The binder covers a patch of loops and helices on the NAD(+)-dependent, decarboxylating 6-phosphogluconate dehydrogenase (gndA) of Haloferax volcanii. This surface mixes hydrophobic side chains, acidic residues and glycine-containing loops.

Target sequence: MQLGVIGLGRMGRIVVDRVLDAGHEVVAFDLSAEAVAAAADAGAEPADSVADLVDRLGDDKRIWLMVPAGDAVDATLDDLDPHLDGDDVVVDGGNSHFEESVRRAEACSAAYLDCGTSGGPAGAELGFSLMVGGPQWAYDELTPVFDAVATGPDGHGHMGDSGSGHYVKMVHNGVEYALMQAYGEGFELLAEGRYDLDLESVAKTWNNGAVIRSWLLELCEEAFREEGSDLGDVDDHVAGGSTGTWTVQEALEQEVPVPLIYQSLAERFGSRADDRFSRRLANRLRYGFGRHEVARKDD

The binder is a 127-residue nanobody, numbered sequentially along the chain rather than by an antibody scheme.

Starting sequence: QVQLVETGGGLVQPGGSLRLSCTASGFTFMNYAMNWVRQAPGKGLEWLSLIGFTGHSTYYADSVKGRFTISRDNAKNTLYLQMNSLQPDDTAVYFCARLTFKDNPGVGYRTMTFDVWGQGTQVTVSS

Here is the predicted structure of the unmutated complex.
């Protein structure tokens, strides 16, 4: 099968490399000349523009987008759309909000598949988990490509209508936040508790038969191996949170309680502040209730 | 030293035209996508247009689509913006900017950013 790939960052290159390794043909384009040259060295056919990429594809075009979320997706679709029809398929493998994916599916001349992609840079070796929304026929048509990009035949699935792929991925990231927080709290208790423990050994033992085994726990073991049980000089500032925020917003809109996801997001926000106004006020109020001394900041 | 220098700004009447130029030096111009961005008085930055490294891919903000045309001459290391049908709300300082990408460790997605900016050229549209 011949696949166009637009966007050749780390994730886009994994798509290219895995599709080529499966024996498919790739036409590749990126705004970085270096990225296009690197994909060509791997065996892709280089393109000079979106229009050139389209010209190199045959009838019934199959195009995978791995461009930055937001205006770049819309700009790329605007370039593609004059060359597309209802027999063509566009896959949005990026990290868009699901409502944007619904809008784009309605506006696109081709069939539009929103593809939530999980696995990050590890997808190069392991393959991805792919959560795909949109028309069933378009999903079925791209099964050979999804087989190549995914971790295996069960590593991809048709979730439902347009937007459902990015929706399911969004919720997955909400759950991931909660799990990361739960592991973080458990290991902190072990680290600061009454026993002197080797946390790499604990993580390894848990991940070999315990109910809470996971890939996240494998990453915990790796982190303790590389940084030590005290995590060395790893900072406690936790960045990100956009998909976790989207999950909470959707849960509020649907009136579905997700208290663990809420709390995990709040913990990320709190990690960015050294000096919490709310706690300073609470501490000062303890003075006001007859305490003789209030703790003063002394570090 | 990496440098971008804009020229061609000035005063025009509503409905008029201007052509801005941006001369690049200190890097391999033909390897980079290039942008135009403007800042109206008292406002934030507004992205206007992007052109790919060969000049074959062009993208425009809705506010300027159909009126502005981005182009480049890689032999002269020069980026252009042809601005037609100018209106008073096009009054701004116009910048050229070099596109680069910042990788996000652990996530694998990248973001667009502008790592080199010109000093800008003033465009004033007034009757």
């Amino acid at each position: 099968m011949q696949l166009g790939v637009i966007g050749l960052g780390r994730m886009g290159r994994i798509v290219v490399d895995r599709v080529l390794d499966a024996g498919h043909e790739v036409v590749a384009f990126d705004l970085s000349a270096e990225a296009v040259a690197a994909a060509a060295d791997a065996g892709a056919e280089p393109a000079d523009s979106v229009a050139d990429l389209v010209d190199r594809l045959g009838d019934d075009k199959r195009i995978w987008l791995m461009v930055p979320a937001g205006d770049a997706v819309d700009a790329t679709l605007d370039d593609l759309d004059p060359h597309l029809d209802g027999d063509d398929v566009v896959v949005d493998g990026g990290n868009s909000h699901f409502e944007e994916s619904v809008r784009r599916a309605e506006a696109c001349s081709a069939a539009y598949l929103d593809c939530g992609t999980s696995g990050g840079p590890a997808g190069a070796e392991l393959g991805f988990s792919l959560m795909v929304g949109g028309p069933q026929w378009a999903y079925d048509e791209l099964t050979p490509v999804f087989d190549a990009v995914a971790t295996g035949p069960d590593g991809h699935g048709h979730m439902g209508d347009s937007g459902s792929g990015h929706y399911v991925k969004m919720v997955h990231n909400g759950v991931e936040y909660a799990l990361m927080q739960a592991y973080g709290e458990g290991f902190e208790l072990l680290a600061e508790g009454r026993y002197d423990l080797d946390l790499e050994s604990v993580a390894k033992t848990w991940n070999n038969g315990a109910v809470i085994r996971s890939w996240l726990l494998e990453l915990c073991e790796e982190a303790f191996r590389e940084e030590g049980s005290d995590l060395g000089d790893v900072d406690d500032h936790v960045a990100g949170g956009s998909t976790g925020t989207w999950t909470v917003q959707e849960a509020l809109e649907q009136e579905v309680p997700v208290p663990l996801i809420y709390q995990s997001l709040a913990e990320r926000f709190g990690s960015r502040a050294d000096d919490r106004f709310s706690r300073r006020l609470a501490n000062r109020l303890r003075y006001g209730f007859g305490r003789h001394e209030v703790a003063r900041k002394d570090d | 030293q990496v440098q971008l220098v804009e020229t061609g700004g000035g005063l025009v009447q509503p409905g008029g035209s201007l052509r801005l130029s941006c001369t690049a030096s200190g890097f391999t111009f033909m390897n980079y996508a290039m942008n135009w961005v403007r800042q109206a008085p008292g406002k934030g930055l507004e992205w206007l247009s992007l052109i790919g490294f060969t000049g074959h891919s062009t993208y425009y903000a809705d506010s300027v689509k159909g009126r502005f045309t981005i182009s480049r001459d890689n032999a002269k290391n020069t980026l252009y913006l042809q601005m037609n049908s100018l209106q008073p709300d096009d009054t701004a300082v116009y910048f050229c900017a070099r596109l680069t990408f910042k990788d996000n460790p652990g996530v694998g997605y990248r973001t667009m950013t502008f790592d080199v900016w010109g000093q800008g050229t003033q465009v004033t549209v007034s009757s």

At the start, binder A33, L50, F53, L99 and F101 gather around target L31, while CDR2 also meets target D48 and D79. From CDR3, Y109 lies against target M11, G94 and N95, and R110 pairs with target D30. Every structure and binding outcome here comes from prediction, not measurement.

## Mutant 1: L99M and D103Q

With L99M and D103Q, the binder is predicted to bind far less strongly than the starting design. In CDR3, L99 rests against target L31, while D103 has no steady partner. The mutant cannot be placed reliably on the target. A flexible methionine may fit less well than branched leucine, but the two substitutions cannot be judged separately. Neither is kept.

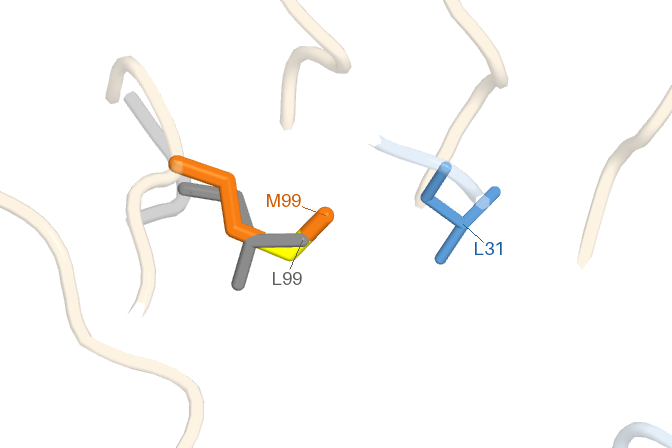
L99M beside target L31, with the old side chain in gray, the new one in orange and the target in blue. The close-ups each come from a single predicted structure, whose polar contacts are dashed; only those that persist from model to model count as bonds in the text.

## Mutant 2: Y109T and R110M

Predicted binding after Y109T and R110M is far worse than that of the working design, still the starting sequence. The pair removes both the aromatic ring lying on target M11, G94 and N95 and the positive charge facing target D30. No dependable complex emerges, and either loss could be responsible.

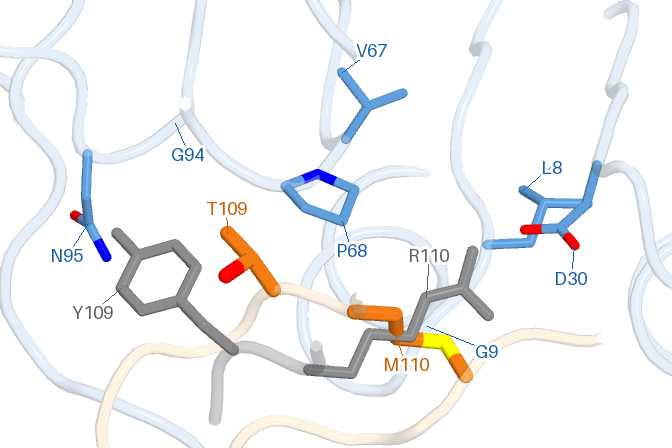
Y109T and R110M among target residues including G9, D30, G94 and N95.

## Mutant 3: L50F and D103M

L50F with D103M is computed to reduce affinity sharply. Binder L50 in CDR2 touches target L31, whereas D103 makes no lasting contact. Phenylalanine may crowd the cluster around that target leucine, though the mutant's placement is uncertain and the second substitution clouds the cause. The working design is unchanged.

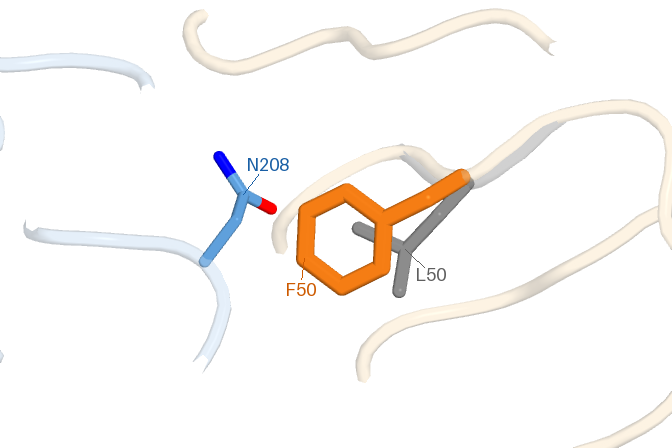
L50F with target N208, showing the old binder laid onto the new pose.

## Mutant 4: F53W and D103E

There is reason to expect that F53W and D103E together make binding much stronger. In CDR2, F53 covers target L31, S32 and A33. The larger W53 retains target L31 and A33 and reaches V36 and D48. Binder E103, like the aspartate before it, has no steady contact, and Y109 gains a hydrogen bond to the backbone of target G93.

The broader indole ring is a plausible explanation, although its effect is not isolated. Both substitutions enter the working design.

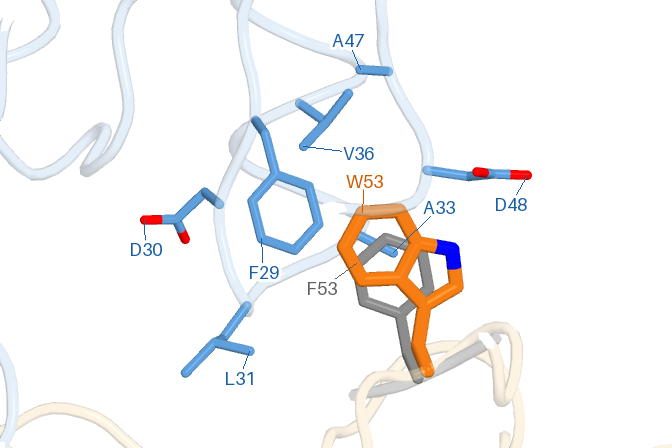
F53W among target residues including L31, A33, V36 and D48.

## Mutant 5: Y109N

Y109N reduces predicted target engagement relative to the working design. The tyrosine lies against target M11, M66, G94 and N95 and hydrogen-bonds to the G93 backbone, while asparagine only grazes M11 and N95. The short amide seems unable to fill this space. New contacts from binder F101 to target P68 and binder E103 to target R10 do not compensate, and Y109 stays.

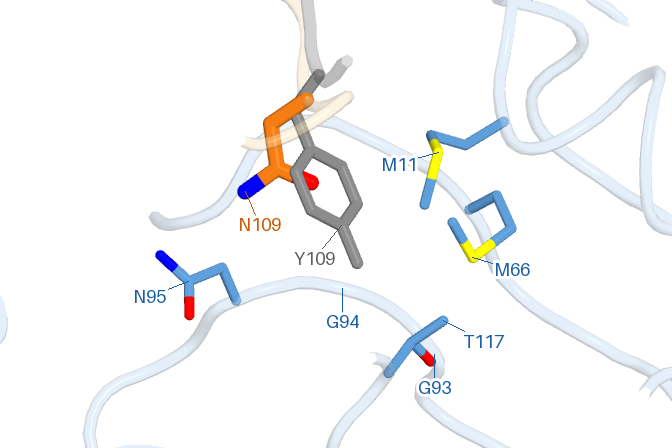
Y109N with target M11, M66, G93, G94, N95 and T117.

## Mutant 6: W53R

With W53R included, the binder is expected to fall far short of the working design. Tryptophan spans target L31, A33, V36 and D48, but the arginine mutant has no convincing bound arrangement. Despite the nearby acid, this site probably needs a broad hydrophobic face more than a positive charge. W53 is retained.

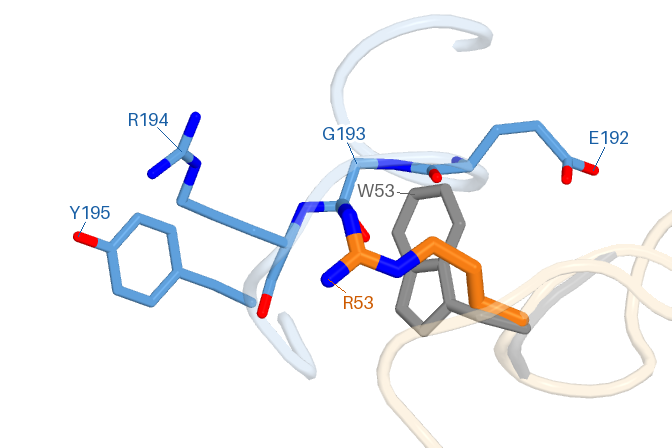
W53R with target E192, G193, R194 and Y195, showing the old binder laid onto the new pose.

## Mutant 7: T54S

If the binder carries T54S, it is predicted to bind more strongly. At this CDR2 position, both threonine and serine touch target D48 and hydrogen-bond to its backbone. Serine keeps the hydroxyl and sheds a methyl group, but the unchanged contacts do not explain the gain. S54 joins the working design.

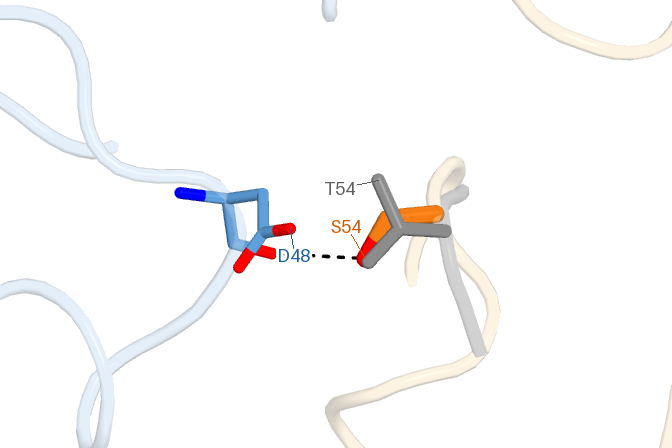
T54S beside target D48.

## Mutant 8: R110Q

Modelled binding after R110Q is far worse than that of the working design. Arginine lies along target G9 and forms a salt bridge with D30, whereas the shorter, neutral glutamine merely brushes target G9, R10 and P68. Binder N31, W53 and F101 also lose their respective contacts with target A33, V36 and L31.

Gains elsewhere, including a salt bridge from binder E103 to target R10, do not offset this. The charge pair with target D30 appears to anchor the wider interface, and R110 stays.

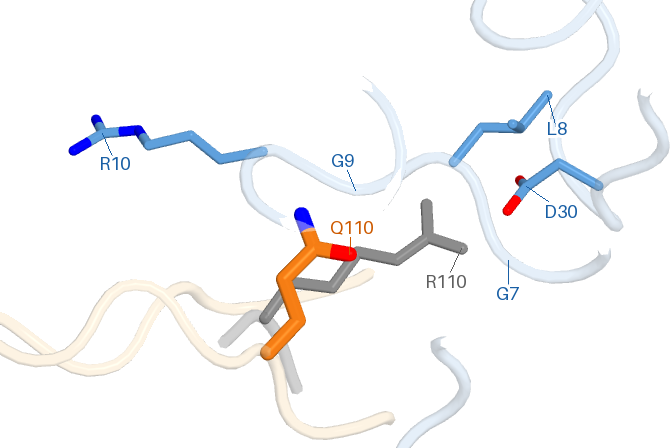
R110Q with target G7, L8, G9, R10 and D30.

## Mutant 9: V107F

V107F is predicted to be roughly neutral for affinity. In CDR3, V107 hardly reaches target G120. Phenylalanine extends toward target M11, N173 and Y177 as well, but all these contacts are glancing, which may be why the added bulk achieves little. Elsewhere, binder N31 gains contact with target E34 and binder Y59 loses target A75. The substitution is not adopted.

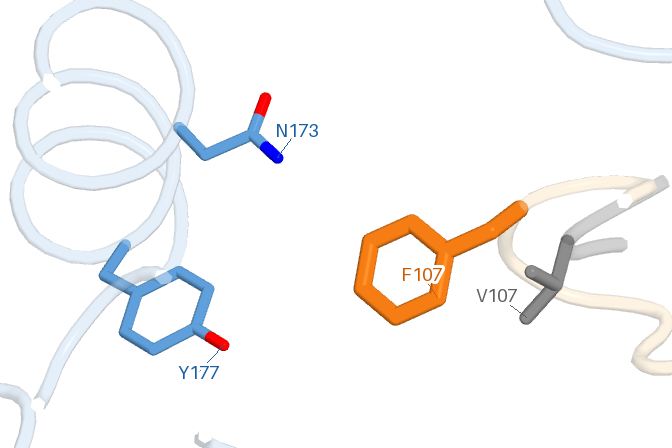
V107F with target N173 and Y177.

## Mutant 10: N31Y

N31Y is expected to make binding weaker, though with some doubt. In CDR1, N31 touches target A33, shares a backbone-to-backbone hydrogen bond with it, and hydrogen-bonds to target E34. Tyrosine preserves both interactions with the alanine but only rests against the glutamate. Losing that polar bond may account for the probable decline. The working design keeps N31.

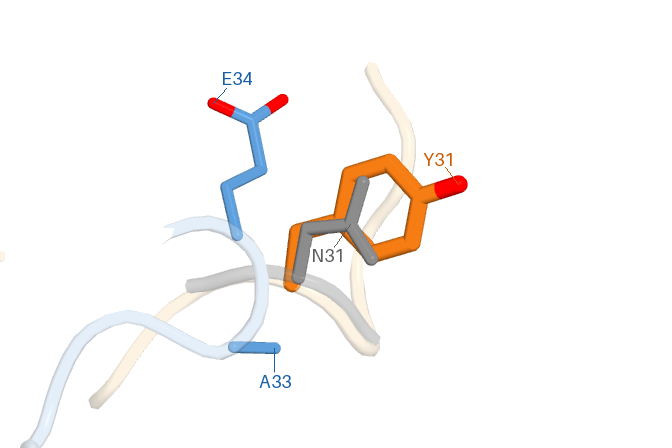
N31Y beside target A33 and E34.

## Mutant 11: V107T

V107T improves computed target engagement relative to the working design. Threonine is close to valine in size but replaces a methyl with a hydroxyl, and it skims target M11 and P121 in addition to G120. Binder N31 gains packing against target E34, and binder E103 forms a salt bridge with target R10.

With so little direct contact, the benefit may be indirect, perhaps through the way CDR3 settles around a small polar residue. T107 is carried forward.

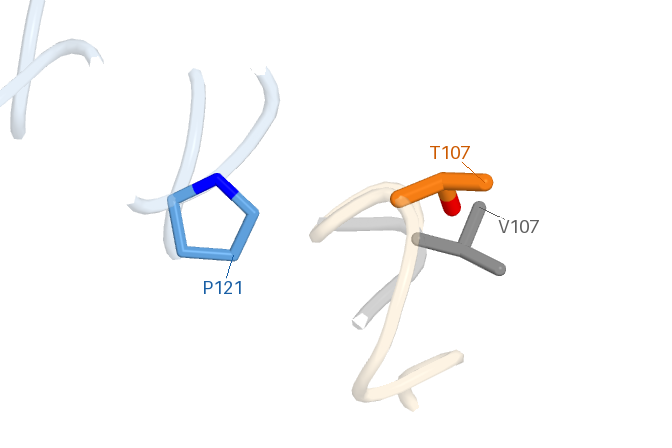
V107T beside target P121.

## Mutant 12: A33F

A binder carrying A33F is predicted to underperform the working design by a wide margin. Binder A33 in CDR1 sits against target L31. Phenylalanine keeps that contact and adds target F29, while binder W53 gains a hydrogen bond to the target L31 backbone.

However, binder N31 loses its backbone bond to target A33 and its interactions with target E34. The large ring seems to displace its CDR1 neighbour, and alanine is retained.

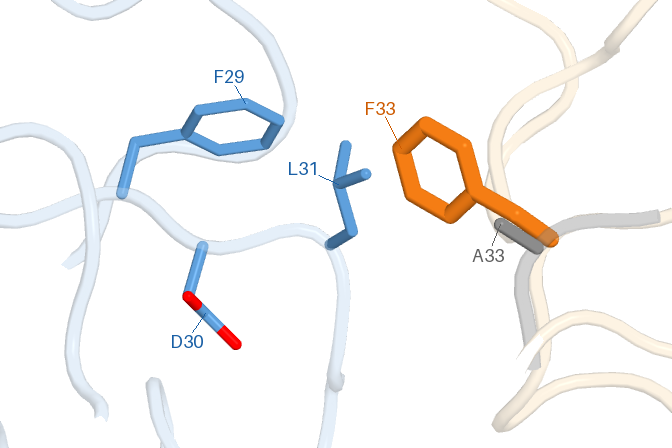
A33F with target F29, D30 and L31.

## Mutant 13: L50S

With L50S, the binder is predicted to hold the target far less strongly. Leucine reaches target L31, whereas serine has no stable contact and probably leaves a gap in the hydrophobic cluster. Binder N31 also loses packing against target A33 and E34, and binder H56 loses its hydrogen bond to target D48. New contacts with target V50, A72 and D78 do not make up the difference, so L50 stays.

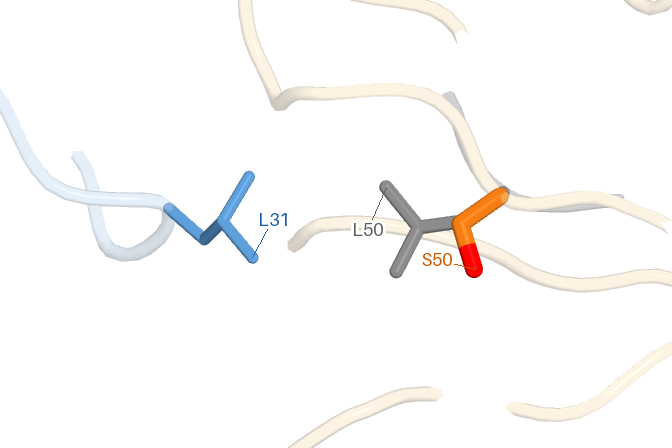
L50S beside target L31.

## Mutant 14: Y109W

Predicted binding after Y109W is on par with that of the working design. Tryptophan keeps the contacts with target M11, G94 and N95 and adds M66, but gives up the hydrogen bond to the G93 backbone. Binder W53 gains target F29, while binder N31 loses target E34 and binder H56 loses packing against target D48. These changes appear to cancel, and Y109 is kept.

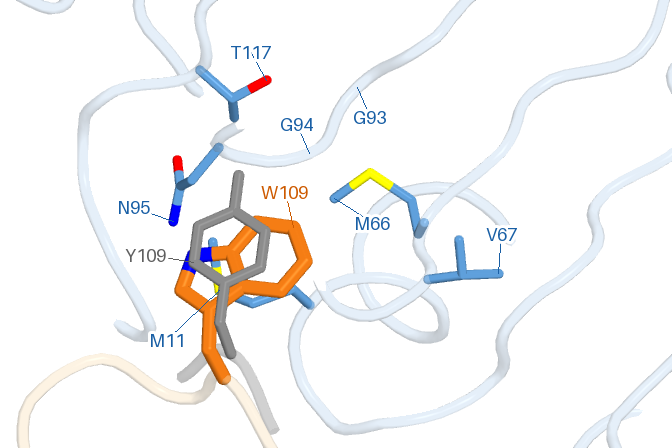
Y109W among target residues including M11, M66, G93, G94 and N95.

## The final design and what the target favors

The best design overall is mutant 11, which carries F53W, T54S, D103E and V107T. Its interface is modelled with confidence, and its predicted binding is far better than that of the start.

Final sequence: QVQLVETGGGLVQPGGSLRLSCTASGFTFMNYAMNWVRQAPGKGLEWLSLIGWSGHSTYYADSVKGRFTISRDNAKNTLYLQMNSLQPDDTAVYFCARLTFKENPGTGYRTMTFDVWGQGTQVTVSS

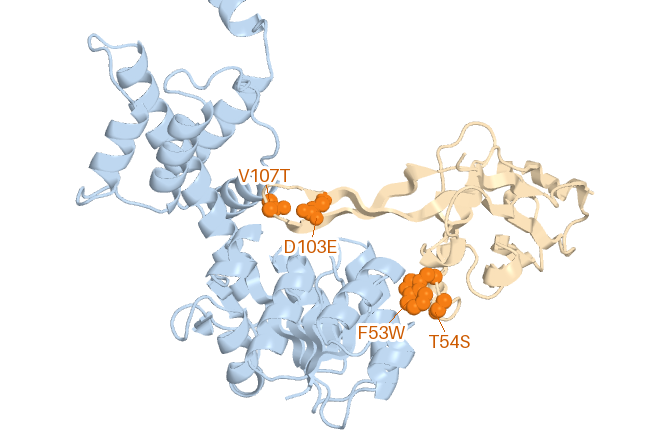
The whole final complex, with the target in pale blue, the binder in pale orange and the side chains that differ from the start as orange spheres.

The predictions favor a closely fitted hydrophobic cluster around target L31, made of a small binder A33, leucines at 50 and 99, and the broad ring of W53. In CDR3, they favor R110 for its salt bridge to target D30, and a large aromatic at 109, either tyrosine or tryptophan, against target M11, G94 and N95.

Around these anchors, the favored side chains are mostly polar. Binder N31 bonds to target E34, binder S54 and H56 to target D48, and binder Y59 to target D79. Threonine is preferred at binder position 107, and binder E103 pairs with target R10, although its own contribution is not isolated.

The predictions argue against a bulky ring at binder position 33, a small polar residue at 50 or 109, arginine at 53, loss of the charge at 110 and, less certainly, tyrosine at 31.